# Reshaping a nanobody against an actinomycete 2'-5' RNA ligase

Our nanobody covers a varied surface of the 2'-5' RNA ligase from Actinomycetes. The target's strands present histidines and threonines, and around them lie hydrophobic patches, exposed loop backbone and charges of both signs. Everything we say about binding, from structures to outcomes, comes from computation rather than measurement.

The target: MRRHLSIALRGPAAEPLERLRQVWDPRMADVVPAHVTLVYPEETLDESLLLERAESRFGEQPPFRLSLGGVFAMDGGVFVRVLDVDGAWAGLRRLLLAPPMVPVDFPPHVTIAHPRTSAQGARCHAALAGRELAGEFRVKEIQFTETGAGSFSVLRQFCLGSARTVSGGADRLQGRFLQ

The starting nanobody: EVQLVESGGGLVQPGGSLRLSCAASGFSFEFYIMYWVRQAPGKGLEWVATISNNGRYTYYVDSVKGRFTISRDNAKKSLYLQMNSLRAEDTAVYYCARGDFPFGSPGGGDGDFAYRGQGTLVTVSS

In silico complex, binder last:
Amino acid sequence: MRRHLSIALRGPAAEPLERLRQVWDPRMADVVPAHVTLVYPEETLDESLLLERAESRFGEQPPFRLSLGGVFAMDGGVFVRVLDVDGAWAGLRRLLLAPPMVPVDFPPHVTIAHPRTSAQGARCHAALAGRELAGEFRVKEIQFTETGAGSFSVLRQFCLGSARTVSGGADRLQGRFLQ
Amino acid sequence: EVQLVESGGGLVQPGGSLRLSCAASGFSFEFYIMYWVRQAPGKGLEWVATISNNGRYTYYVDSVKGRFTISRDNAKKSLYLQMNSLRAEDTAVYYCARGDFPFGSPGGGDGDFAYRGQGTLVTVSS
Repeated sequence: MRRHLSIALRGPAAEPLERLRQVWDPRMADVVPAHVTLVYPEETLDESLLLERAESRFGEQPPFRLSLGGVFAMDGGVFVRVLDVDGAWAGLRRLLLAPPMVPVDFPPHVTIAHPRTSAQGARCHAALAGRELAGEFRVKEIQFTETGAGSFSVLRQFCLGSARTVSGGADRLQGRFLQ
Repeated sequence: EVQLVESGGGLVQPGGSLRLSCAASGFSFEFYIMYWVRQAPGKGLEWVATISNNGRYTYYVDSVKGRFTISRDNAKKSLYLQMNSLRAEDTAVYYCARGDFPFGSPGGGDGDFAYRGQGTLVTVSS
């Protein structure tokens, strides 16, 4: 089982991306929706500390923007570059992955086809090479997710926003909104 | 094809030193977290050390802290383990292992360090 801090890409702007994922990697697309990973399990030496930092910091982070860009390939996988429009993705990573974590120097991206779940990477890249995908996403929440063989679940969800609007016990019963 | 080839193992006296090497090929080495893991006779795999893709972050199991040093050379696609002050309990087959990826699917295997080489035997005679 693998656990990530992840940003789900939702709404009509995500539909073209989901269609590509369904064509080129249906095994992954049938299990997990399109997303941008914020923190990988390989970077997380101390999960409890990671979640403590997330609880402390995400309420203070305003919703931010991510946009799609060019297609690229690496090691049999095909991905779409993501522009960190407001610098928030990188800023949150710096705070979350301070020691003792194991930050990896990598760009934000969305996976179209992954070599673990799809043998179609070369064909996928040949079909998509040179494309720039369009789409802008307002990130309002971050999820702590768990994935395994054919399974995906959201273990926790963190709302982004102002700490001044935090409600007490009622939020635990109805979901949590931080503004 | 992903290949990881370990070398540098051998027989050494307690208190001695060895330097293990791992030659990597078939993938973009500079983007992956790398590990050393070991398997003592009749035991499971034990994580020994971790190094981040750019080499700036290193971590060790408590039993080897201060004695072992993990390093990498991304230009040569090589991973290293300097082992000093060796003890009998360090006797094991040592494996170079690659992380699953910095990119891609949240699914898939992460348990057994599936991307590892054939190993190199280190014997510390007491």

Numbering is sequential along each chain. Each mutant makes one edit to the binder and is compared with its parent, the running best.

1. We begin with Y59F in CDR2. The tyrosine lies against target L45, P100, M101 and V102 and hydrogen bonds to the backbone of P100 and M101. Predicted affinity falls. No reliable pose emerges, but a bulky ring may sit poorly here without its anchoring hydroxyl.

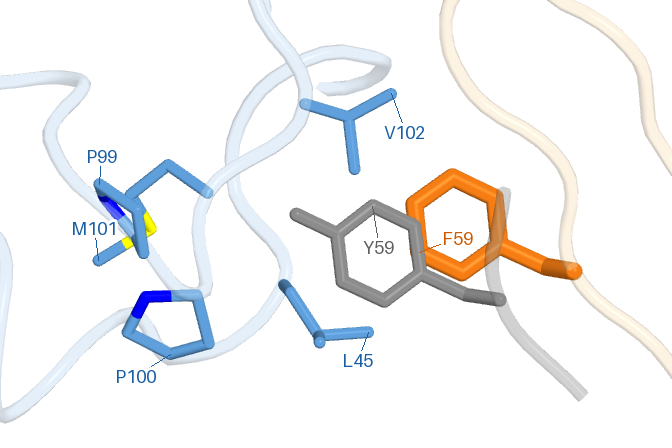
Y59F near target L45 and P99 to V102, with the old side chain gray, the new one orange and target residues blue. Throughout, dashed lines are the polar contacts of just the one model drawn; the text counts only contacts that most of the models share.

2. N54F, also in CDR2, replaces an asparagine that only grazes target D105. This mutant is expected to be a weaker binder. Its placement is uncertain, though a hydrophobic ring seems a poor neighbour for a carboxylate.

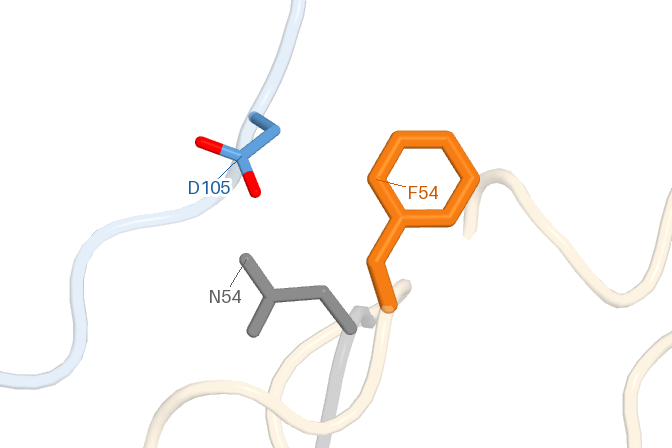
N54F beside target D105.

3. Next door, N53P changes a residue that rests on target V104 and D105 and hydrogen bonds to the latter's backbone. Predicted affinity falls sharply. We have no trustworthy structure, but proline cannot donate a hydrogen bond and may distort the loop.

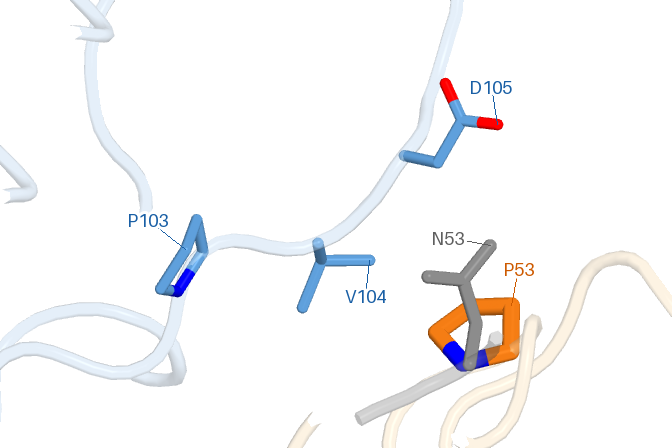
N53P with target P103, V104 and D105.

4. In CDR3, F101W enlarges a ring that contacts target Y40 and H114. The result is expected to be a weaker binder. With the pose unresolved, we can only suspect that tryptophan lacks room.

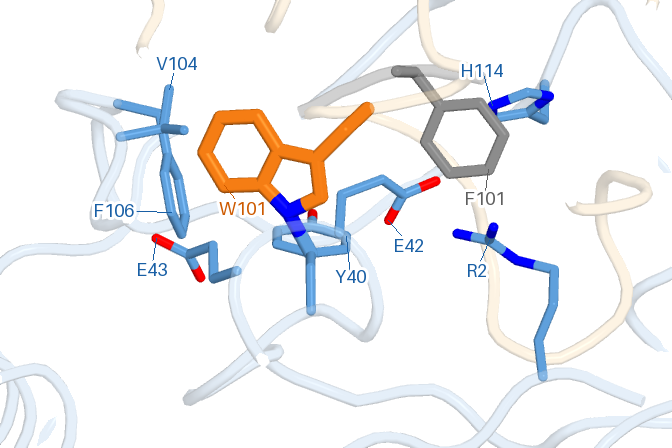
F101W among target Y40, E42, F106 and H114.

5. D110T removes a CDR3 carboxylate lying against target R2. Predicted affinity falls, so the starting design remains the running best. The new contacts are unclear; losing a negative charge near arginine is a plausible cost.

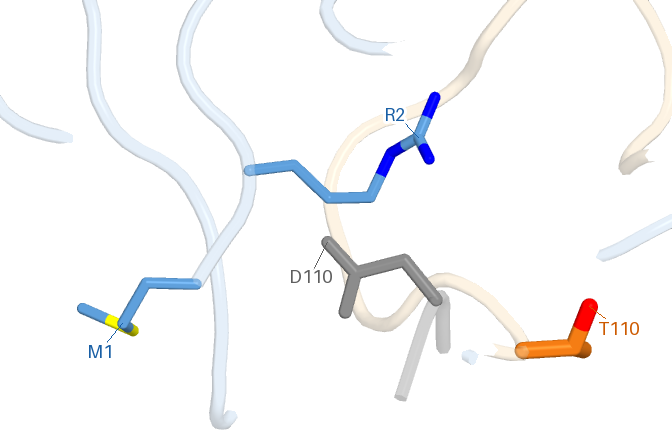
D110T near target M1 and R2.

6. Y59A strips away the tyrosine that spans target L45 and P100 to V102. Predicted affinity rises, and we carry the edit forward. Alanine keeps only L45, while binder Y57 gains target V102, binder F101 gains target M74, and binder D110 forms a salt bridge with target R116. The tyrosine's hydrogen bonds therefore seem dispensable if the ring goes too, perhaps because the binder can then resettle.

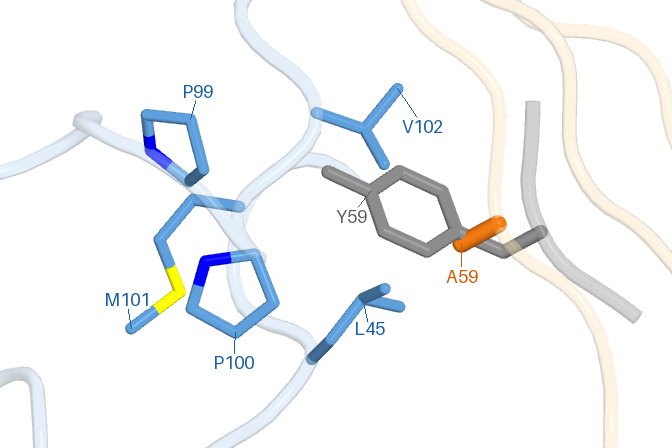
Y59A near target L45 and P99 to V102.

7. P102K puts lysine in place of a CDR3 proline touching target M74. We expect a weaker binder. The lysine meets target V104, and its backbone hydrogen bonds to target Y40, but these gains may not repay the loss of proline's rigidity.

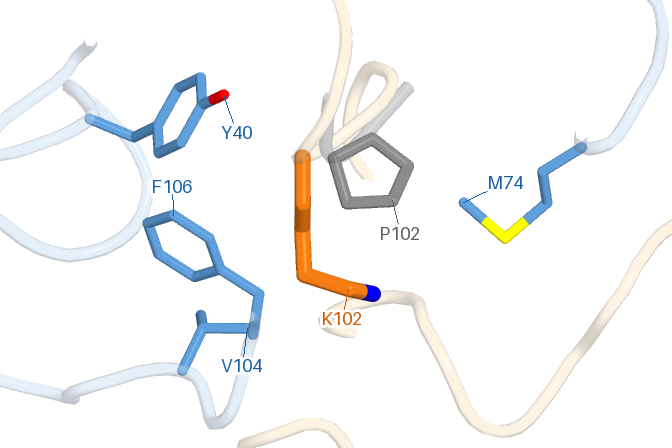
P102K with target Y40, M74, V104 and F106.

8. N54Y returns to the asparagine at the edge of target D105. Predicted affinity falls. Tyrosine presses against D105, binder F101 trades target M74 for Y40, E43 and V104, and binder D110 loses its salt bridge. A ring here may disturb the wider fit.

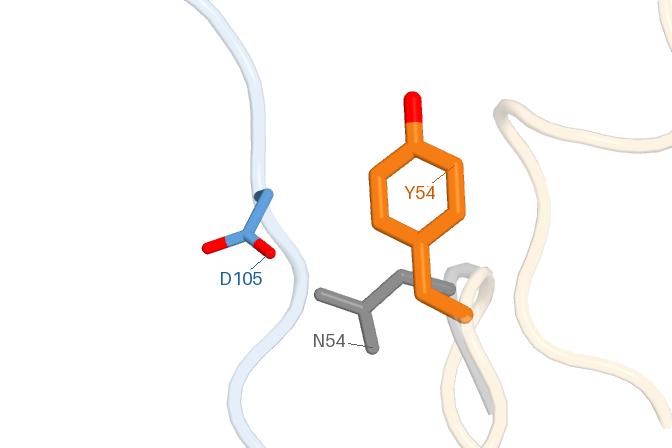
N54Y beside target D105.

9. G107P changes a CDR3 glycine that now only brushes target R116. This mutant is expected to be a stronger binder and becomes the running best. Proline settles on target M28, V31 and V32, while binder Y32 gains target M74 and binder F101 leaves it for target Y40 and E42. Binder D110 loses its salt bridge, but covering a hydrophobic patch and stiffening the loop probably outweigh that.

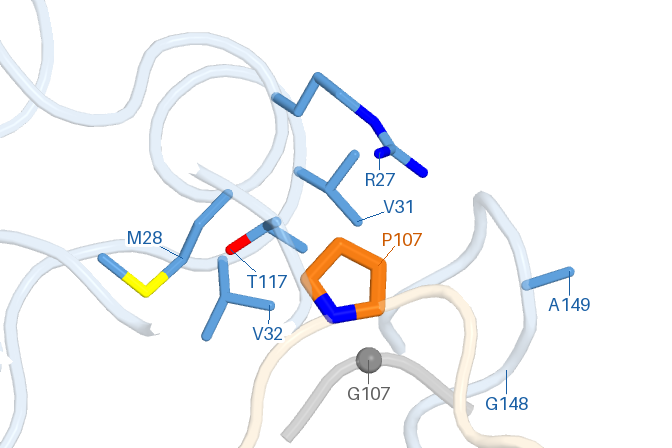
G107P with target M28, V31, V32 and T117.

10. F101G deletes a side chain that now touches target Y40, E42, E43, V104 and F106. Predicted affinity rises, and we keep this edit too. Glycine scarcely reaches the target, but binder P102 gains target Y40 and binder F31 gains target F106, although other contacts lapse, including binder A59 with target L45. Together with the tryptophan result, this suggests that a large ring crowds this partly acidic spot.

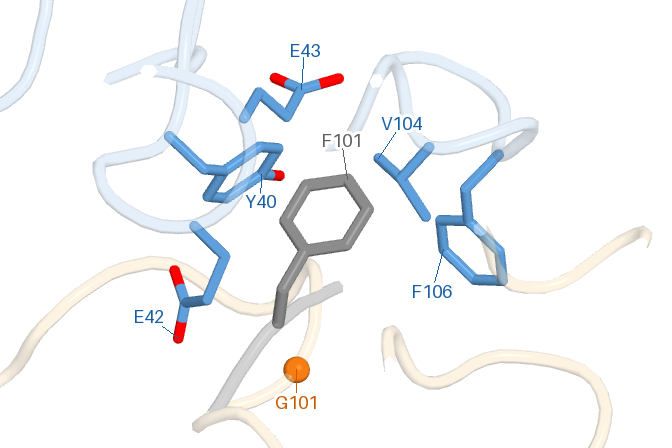
F101G among target Y40, E42, E43, V104 and F106.

11. P107G restores glycine where proline now rests on target M28, V31 and T117. Predicted affinity falls steeply. Glycine merely skims target R116 and T147 to A149, and binder S105 and P106 lose target H4 and H114, respectively. Proline appears to hold its neighbours in place as well as supplying its own contacts.

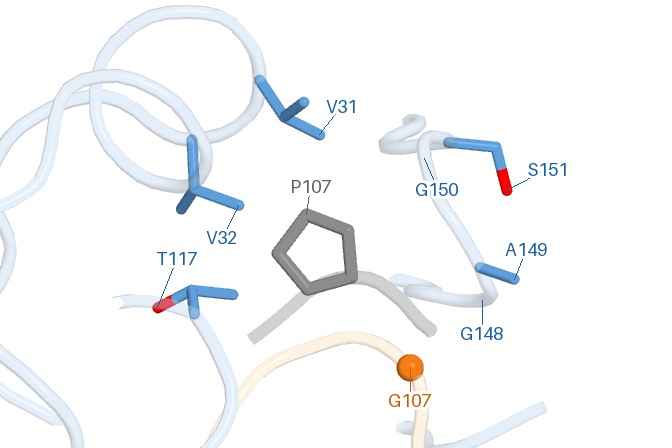
P107G near target V31, V32, T117 and G148 to S151.

12. N54H offers histidine where asparagine lightly touches target D105. This is expected to be a much weaker binder. Histidine lies against D105, and binder A59 regains target L45, but binder P106 loses target M28. Every ring tried here does worse, which points to bulk more than polarity.

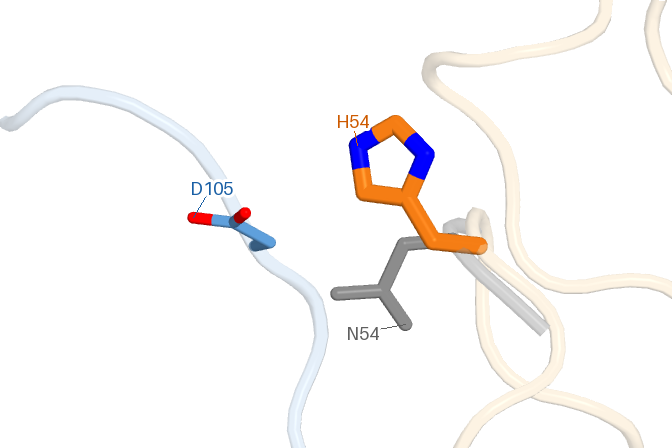
N54H beside target D105.

13. S52I enlarges a CDR2 serine that hardly reaches target V102 and P103. We see a large fall in predicted affinity. Isoleucine contacts target V104, the pose shifts, and binder I33 and T50 lose target V104 and V102, respectively. The branched side chain probably wedges its neighbours away.

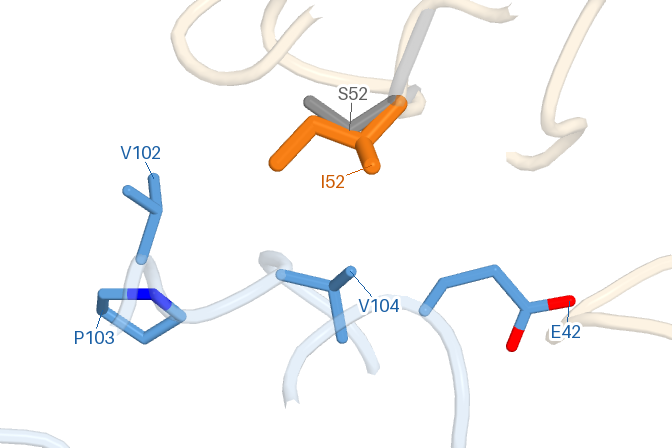
S52I near target E42 and V102 to V104, with the old binder laid onto the new pose.

14. D110E lengthens an aspartate that by now only grazes target R116. Predicted affinity is about unchanged, and we retain aspartate. Glutamate makes the same marginal contact, so with the charge preserved, length seems to matter little.

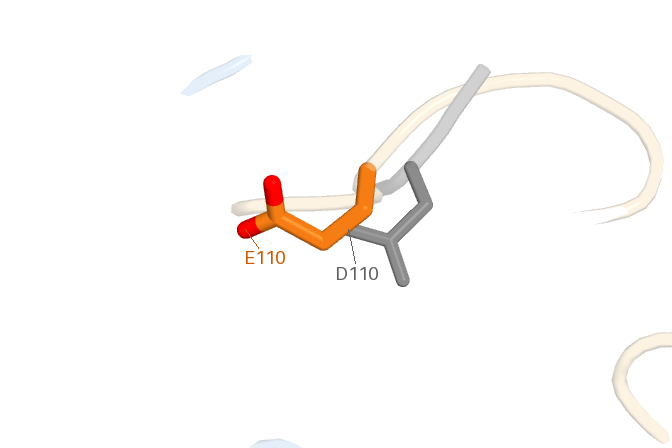
D110E, with no target residue close enough to draw.

15. Y57L replaces a CDR2 tyrosine lying across target V102 and P103. A far weaker binder is expected. Leucine keeps P103 but loses V102, perhaps because its shorter, branched shape cannot span both.

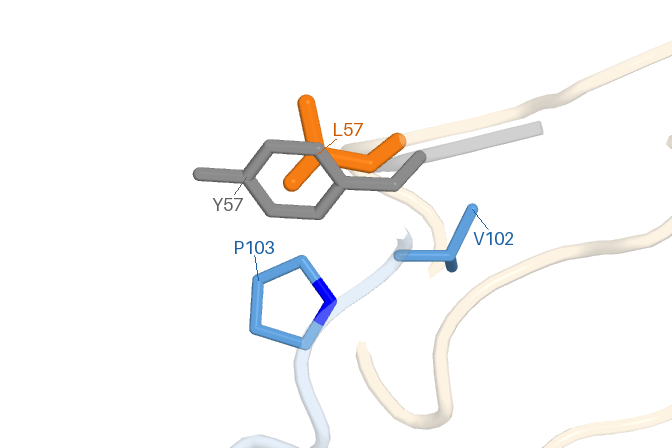
Y57L with target V102 and P103.

16. In CDR1, F27H alters a phenylalanine on the fringe of target D75. Predicted affinity holds roughly steady, and the running best stands. Histidine is just as peripheral, which probably explains the tolerance.

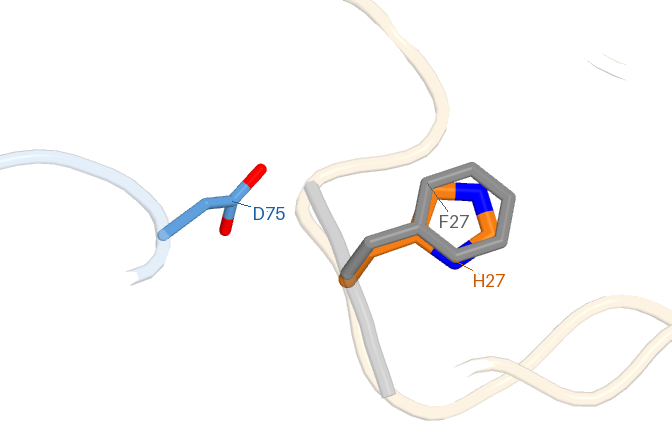
F27H beside target D75.

17. Y57Q revisits the tyrosine covering target V102 and P103. This mutant is expected to bind about as well, and tyrosine stays. Unlike leucine, glutamine preserves both contacts, suggesting that reach matters more than aromaticity.

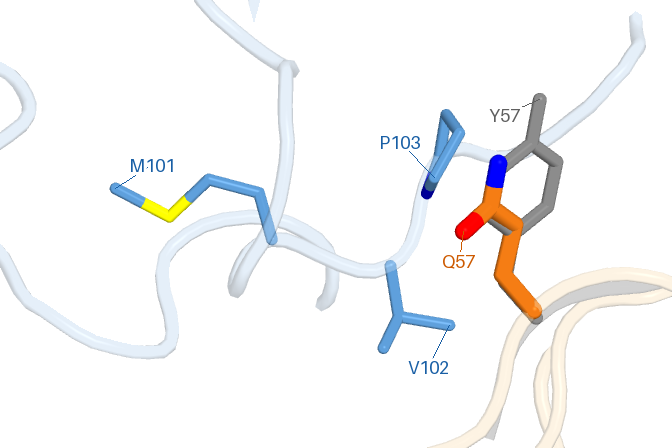
Y57Q with target M101, V102 and P103.

18. Y32N shortens the CDR1 tyrosine that hydrogen bonds to target D75. Predicted affinity falls a long way. Asparagine hardly reaches D75, and binder F31 loses target F106. New contacts from binder A59 and F103 apparently cannot make up for a loosened CDR1.

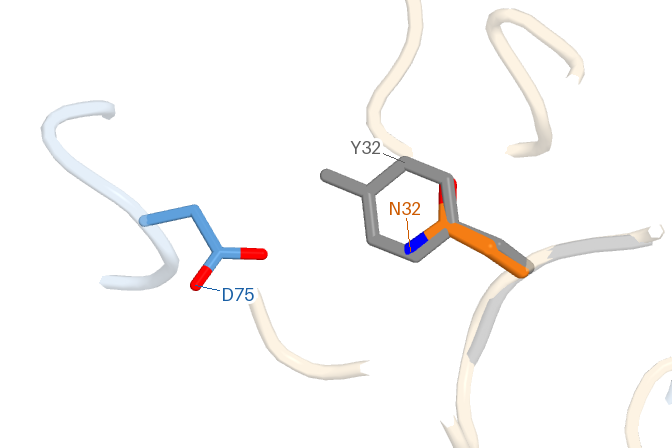
Y32N beside target D75.

The overall best is mutant 10, which carries Y59A, G107P and F101G and is expected to be a much stronger binder than the starting nanobody.

Its sequence: EVQLVESGGGLVQPGGSLRLSCAASGFSFEFYIMYWVRQAPGKGLEWVATISNNGRYTAYVDSVKGRFTISRDNAKKSLYLQMNSLRAEDTAVYYCARGDGPFGSPPGGDGDFAYRGQGTLVTVSS

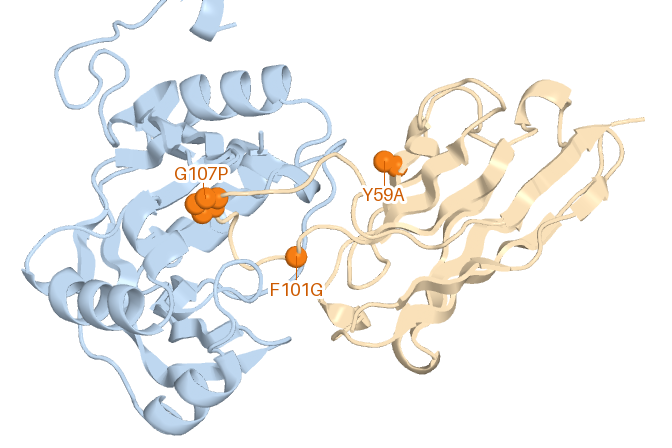
The final complex, with the target pale blue, the binder pale orange and the side chains that differ from the start as orange spheres.

So what does this target want? In the confidently modelled final interface, CDR1 hydrogen bonds to target D75 through S28 and Y32, while its F31 covers target M74 and F106. Binder I33, T50, N53 and Y57 line the target stretch from V102 to D105. On the binder, the predictions favor a long hydrogen-bond donor at 32, asparagine at 53, and enough reach at 57 to span target V102 and P103.

In CDR3, D100 forms salt bridges with target R2 and R116, and binder F103 covers target M74, F79 and H114, though neither position is tested by an edit. Backbone hydrogen bonds help secure this loop, and the predictions favor proline at binder positions 102 and 107, the latter against the target's hydrophobic M28 and V31.

They also favor small residues at binder positions 59 and 101, and argue against bulk at 52, rings at 54 and, at least in the starting design, removing the charge at 110. On this surface, a side chain with many contacts can still be worth trimming if that lets its neighbours fit better.